The target was a DUF433 domain-containing protein from candidate division MSBL1: MSETVKEAKIVKDEKMGGAARLEGTRVRVMDIVKKYEILGYSAEEISQAFGVSVKDVFDALSYYQDHREEVRSEIREQRDFVEKYRSSAET

The starting binder was a nanobody, numbered here sequentially along its chain: QVQLQESGGGLVQAGGSLRLSCAASGNTGSLDAMGWYRQAPGKEREFVAGIVGFDTVYADSVKGRFTISRDNAKNTVYLQMNSLKPEDTAVYYCAAARRYEDEQYWGQGTQVTVSS

The predicted pose of the binder on its target:
């Protein structure tokens, strides 16, 4: 019996500002980590929310374990950027 | 260089709906954010709604009535405006930004007029 093992690829390129993402998608590692670590979603819930496989979710979380500062910095930068937008609108 | 083109504005009665579109062209890679601002006569431009990656944010005055969405394949963002009120009357501007740049890109604006 031969099974084709499909390996998800984490890529960094000029798309998405160089942020690590699942190959072939616009889903970044930071997007998955936010749902998992901050919002408390299960891997299955994240898979459904983003339309990626559960394996893809775990591959992104594995990348995160090796690149924690990189990914956490991206999450902080996005939070700051969103707050800047919201604050500008109120003035 | 990024160019933004809005469409979908017009005249509508209070309680009605409109859908704005904003198509981005040019060097559109790495546009991290797209959103909408509006400016009524005699008032400062104000934020309406934005989408950053998978995060959406709304001004309190439109929350629950307006929905922002994005078609990444077309580099287009939409603003669905429901339950429109006369105070929503303004020129609506599409804006886009890259996270690592201070520059924002702006469309020419589209007029939305809500009659009572």
């Amino acid at each position: 019996m031969s099974e084709t093992v499909k390996e998800a690829k984490i890529v960094k390129d000029e798309k998405m500002g160089g942020a690590a993402r699942l190959e072939g998608t616009r889903v970044r590692v930071m997007d998955i980590v936010k749902k998992y670590e901050i919002l408390g979603y299960s891997a299955e819930e994240i898979s459904q929310a983003f339309g990626v496989s559960v394996k893809d979710v775990f591959d992104a979380l594995s990348y995160y374990q090796d690149h924690r500062e990189e990914v956490r910095s991206e999450i902080r930068e996005q939070r700051d950027f969103v707050e800047k937008y919201r604050s500008s609108a109120e003035t | 260089q990024v160019q933004l083109q809005e469409s979908g504005g017009g005249l509508v009665q209070a309680g009605g709906s409109l859908r704005l579109s904003c198509a981005a062209s040019g060097n559109t890679g790495s546009l991290d954010a797209m959103g909408w601002y509006r400016q009524a006569p005699g008032k400062e431009r104000e934020f309406v709604a934005g989408i950053v990656g998978f995060d959406t944010v709304y001004a309190d005055s439109v929350k629950g009535r307006f929905t922002i969405s994005r078609d990444n394949a077309k580099n287009t963002v939409y603003l669905q405006m429901n339950s429109l009120k006369p105070e929503d009357t303004a020129v609506y501007y599409c804006a886009a930004a890259r996270r690592y740049e201070d520059e924002q890109y702006w469309g020419q604006g589209t007029q939305v007029t809500v009659s009572s």

The site combined a helical surface, including target residues K34, Q78, F81, V82 and Y85, with loops bearing R26, V27 and R28. Every structure and binding outcome here was computed, not measured. Each round mutated the best design so far, which I'll call the template.

We began with G53L in the binder's CDR2, where glycine only grazed target R28. My read on the prediction: probably no real difference in affinity, so the template stayed. L53 packed on Q78 and F81, and its backbone hydrogen-bonded to R28 and Q78. But binder F54 lost R26 and V27, so gains and losses may have cancelled.

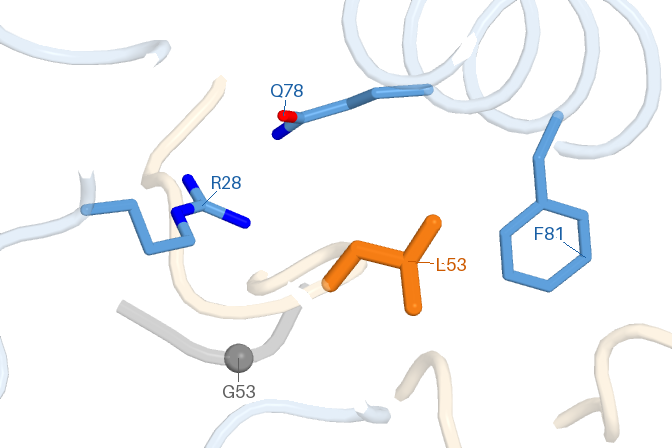
G53L near target R28, Q78 and F81, with the old side chain gray, the new one orange and target residues blue. Here and below, any dashes link polar atoms that lie close in one sampled model; a bond that most other predictions lack is treated as absent in the text.

Next came S30G in CDR1, where serine brushed target E14, K15 and M16. The predicted affinity roughly equalled the template's, and the mutation was left behind. Glycine still skimmed K15, and the serine hydroxyl had apparently contributed little.

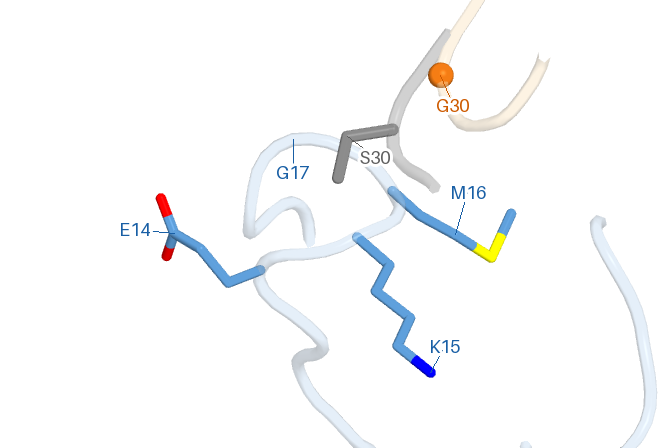
S30G beside target E14, K15, M16 and G17.

Also in CDR1, A33P replaced an alanine resting on target F81 and Y85. In silico, it raised affinity greatly, and this became the template. Proline touched the same rings, but the pose shifted: binder L31 gained a backbone hydrogen bond to R26, V52 reached Y85 and D55 reached V82, while some other packing was lost. Proline restricts the backbone and may have held the loop in a favorable shape.

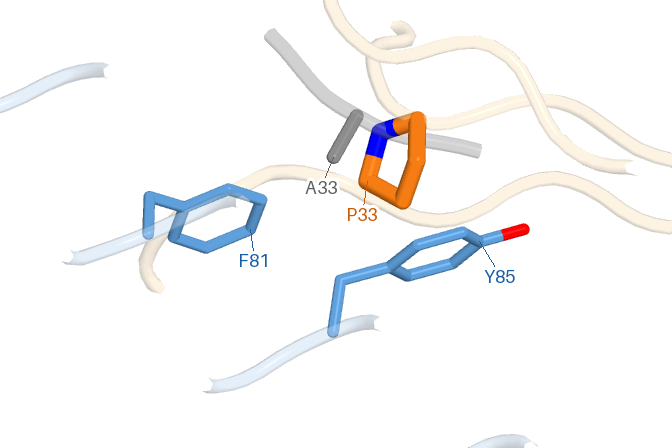
A33P against target F81 and Y85.

In CDR3, R99K changed an arginine that now hydrogen-bonded to target Q78 and packed on F81, despite lying near positively charged R28. The modelled complex marked this as a strongly affinity-reducing change, and it was dropped. Lysine merely grazed G17, the pose moved, and binder N72 lost hydrogen bonds to the backbone of R26 and F50. Charge alone evidently could not replace arginine's flat, hydrogen-bonding guanidinium group.

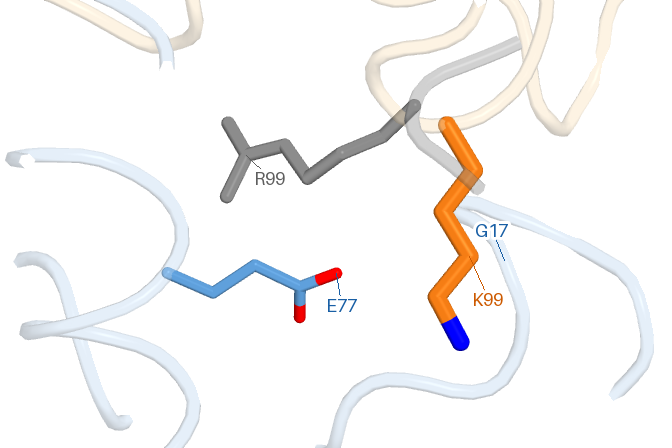
R99K with target G17 and E77, the old binder laid onto the new pose.

Back in CDR2, F54W enlarged a ring that lay against target R26, V27, D31 and F50. Following this mutation, the binder was predicted to bind more tightly, and the template now carried both A33P and F54W. Tryptophan kept that packing and added a hydrogen bond to the R26 backbone. Its ring NH, which phenylalanine lacks, plausibly explained the gain.

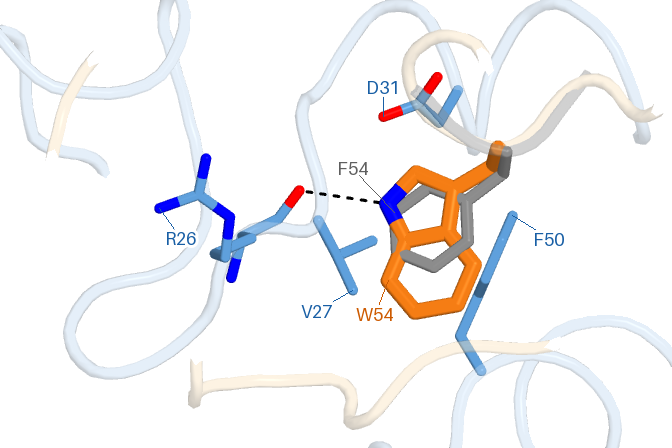
F54W among target R26, V27, D31 and F50.

G53P revisited the binder glycine, now lightly touching target M16, R28 and Q78. Think of it as a major predicted downgrade to binding; it was discarded. No reliable pose emerged. Since leucine had been tolerated earlier, I would suspect proline's constrained backbone or missing amide hydrogen before its size.

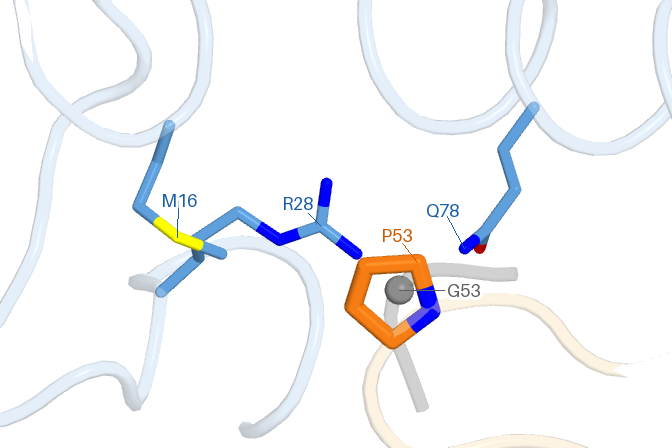
G53P with target M16, R28 and Q78.

Y100N replaced a CDR3 tyrosine that hydrogen-bonded to target E77 and leaned on F81. My read was probably no real change in computed affinity, and the template stood. Asparagine made no consistent contact, suggesting that the tyrosine's interactions were dispensable.

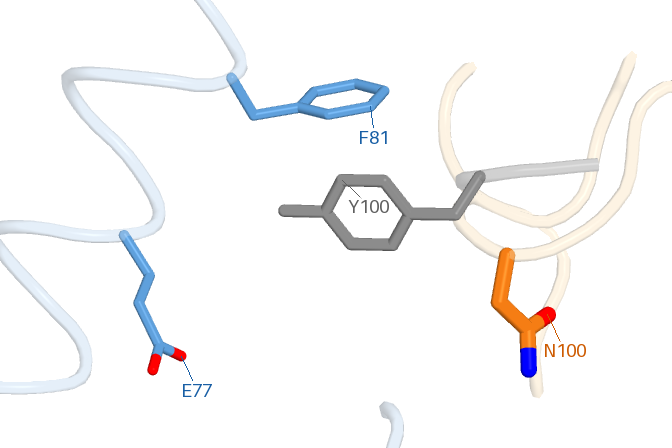
Y100N near target E77 and F81.

P33M put a long, flexible side chain where the binder's proline met target F81 and Y85. Its predicted affinity trailed the template's by a wide margin, so proline stayed. Methionine reached both rings, but the pose shifted and binder V52 lost its backbone hydrogen bond to Q78 and its packing on Y85. Greasy contact alone seemed insufficient here.

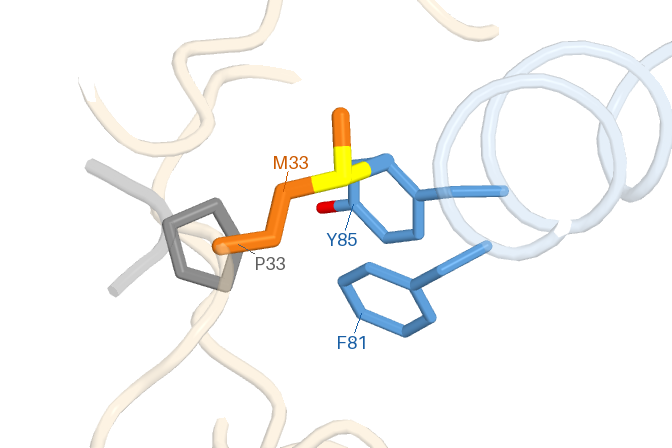
P33M against target F81 and Y85.

P33A then restored the original alanine in place of that same proline on F81 and Y85. In the model, it lowered affinity sharply and was not kept. Alanine touched both rings, but the binder shifted, losing the V52 contact with target Y85 and the D55 contact with V82. With both a smaller and a larger residue falling short, proline's rigidity looked the likeliest advantage.

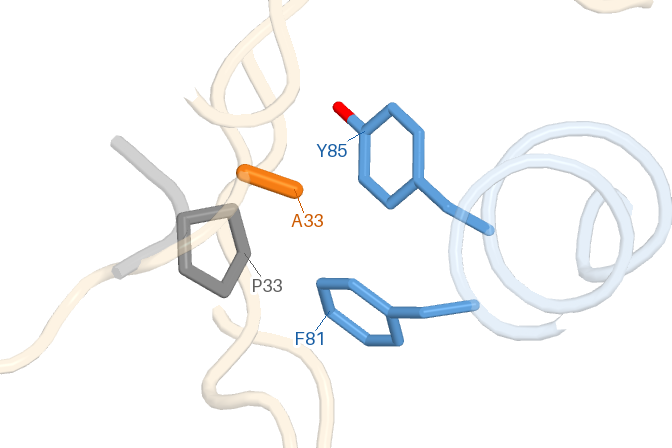
P33A against target F81 and Y85.

V52P changed a CDR2 valine that packed on target F81, V82 and Y85 and hydrogen-bonded to Q78 through its backbone. In the predicted complex this was an affinity-neutral change, so valine remained. Proline preserved all those interactions, suggesting that either compact, nonpolar side chain could fill the space.

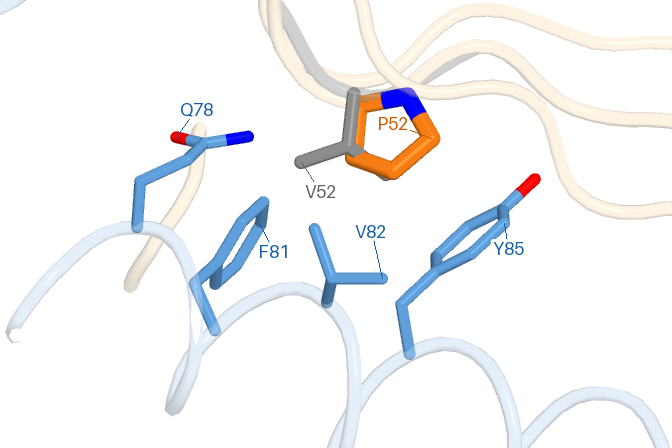
V52P among target Q78, F81, V82 and Y85.

G50L added bulk to CDR2 where glycine scarcely met target Y85. Following it, the binder was expected to bind far less tightly, and the template was unchanged. Leucine packed on V82 and Y85, but the pose shifted, binder F47 left Y85 and A89, and V52 lost its bond to Q78. The glycine had probably been leaving room for the helix.

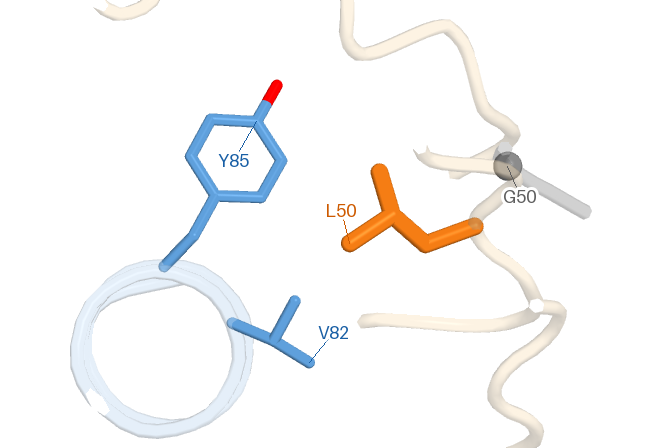
G50L beside target V82 and Y85.

R99Y offered an aromatic ring in place of the binder arginine that engaged target Q78 and F81. Think of this as a large computed step down in binding, also set aside. Tyrosine only skimmed G17, R28 and Q78, and binder N72 again lost its backbone bond to R26. Removing the like charge near R28 apparently could not repay the loss of arginine's contacts.

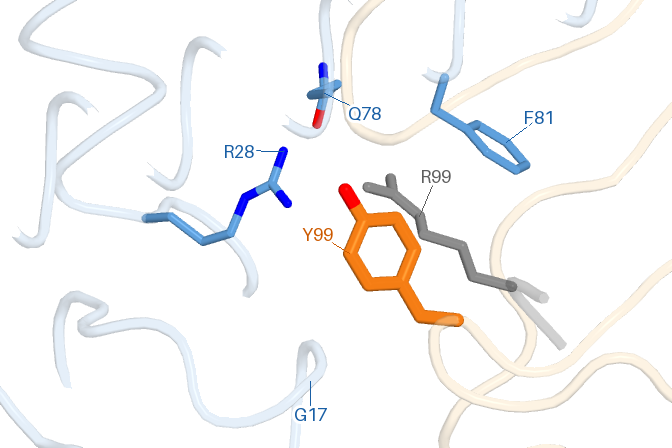
R99Y with target G17, R28, Q78 and F81.

G35M replaced a CDR1 glycine just within reach of target Y85. My read on the model: probably a large loss in affinity, so glycine stayed. There was no trustworthy pose to inspect, though methionine may have crowded the space beside Y85.

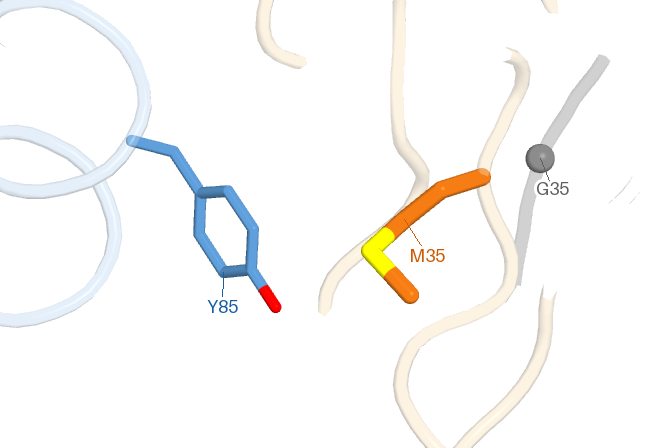
G35M with target Y85.

D55N neutralized a CDR2 aspartate that formed a salt bridge with target K34, hydrogen-bonded to Q78 and packed on V82. The computed affinity fell far below the template's, and the mutation was rejected. The binder found no convincing placement. Asparagine is nearly the same shape, which pointed to the negative charge as the important feature.

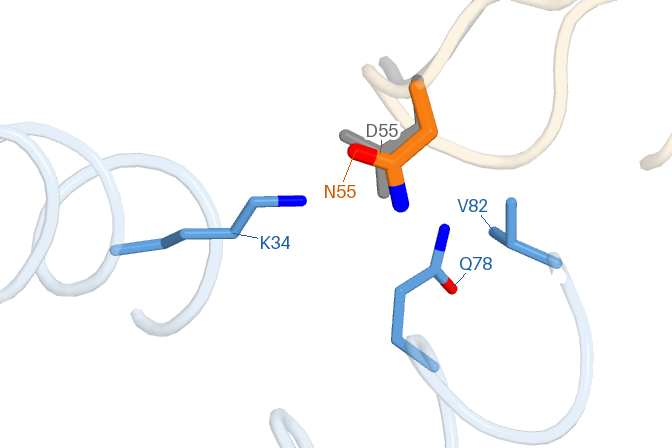
D55N laid onto the earlier pose, with target K34, Q78 and V82.

G29A added a methyl group to a CDR1 glycine that brushed target K15, M16 and R26. In silico, it lowered affinity, and it was not carried forward. Alanine made no lasting contact, while binder N72 lost its hydrogen bonds to the backbone of R26, F50 and G51. Perhaps glycine allowed a loop shape that let the nearby framework settle against the target.

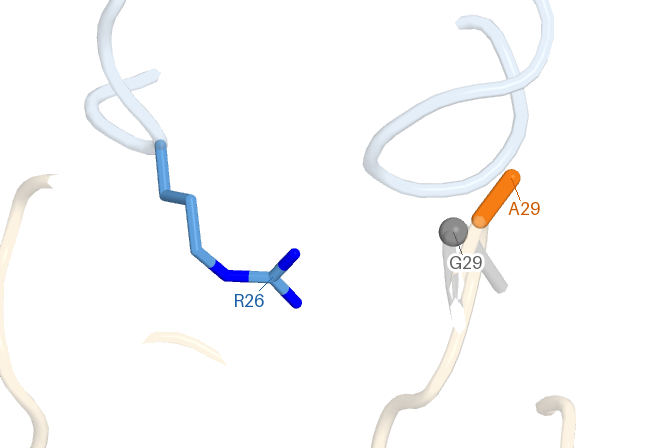
G29A near target R26.

Y100H put a smaller ring in place of the binder tyrosine on target E77 and F81. For the modelled complex, this was about affinity-neutral, and the template held. Like asparagine, histidine had no persistent contact, again suggesting that little depended on this position.

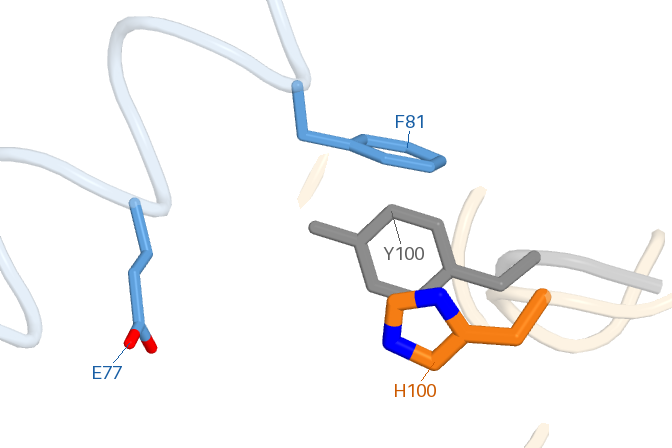
Y100H near target E77 and F81.

W54S swapped in a small polar residue for the CDR2 tryptophan that packed on target R26, V27, D31 and F50 and bonded to the R26 backbone. The resulting binder was predicted to bind much less tightly, so tryptophan stayed. No dependable pose was found. Serine can donate a hydrogen bond, but presumably could not cover the surface that either aromatic residue had.

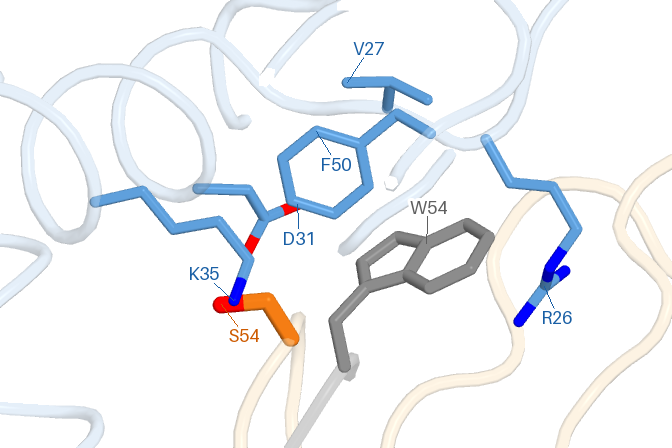
W54S with target R26, V27, D31, K35 and F50.

The best design overall carried A33P and F54W, and had a confidently modelled interface and far better predicted binding than the start: QVQLQESGGGLVQAGGSLRLSCAASGNTGSLDPMGWYRQAPGKEREFVAGIVGWDTVYADSVKGRFTISRDNAKNTVYLQMNSLKPEDTAVYYCAAARRYEDEQYWGQGTQVTVSS

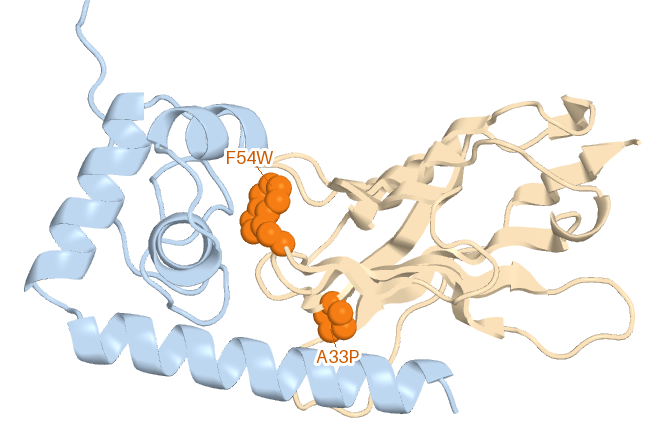
The final complex, target pale blue and binder pale orange, with the A33P and F54W side chains as orange spheres.

So what did this target want from a binder? The predictions favored proline at binder position 33 against target F81 and Y85, and a compact nonpolar residue at 52 on the same helix. They favored a large aromatic at 54, preferably tryptophan for its bond to the R26 backbone, a negative charge at 55 facing K34, and arginine at 99 against Q78 and F81. Loss of binder N72's hydrogen bonds to the target backbone repeatedly accompanied weaker predicted binding.

Binder positions 30 and 100 tolerated the mutations tried, and 53 accepted leucine. The predictions argued against proline at 53, and against adding side chains to the glycines at 29, 35 and 50, even where doing so created new packing.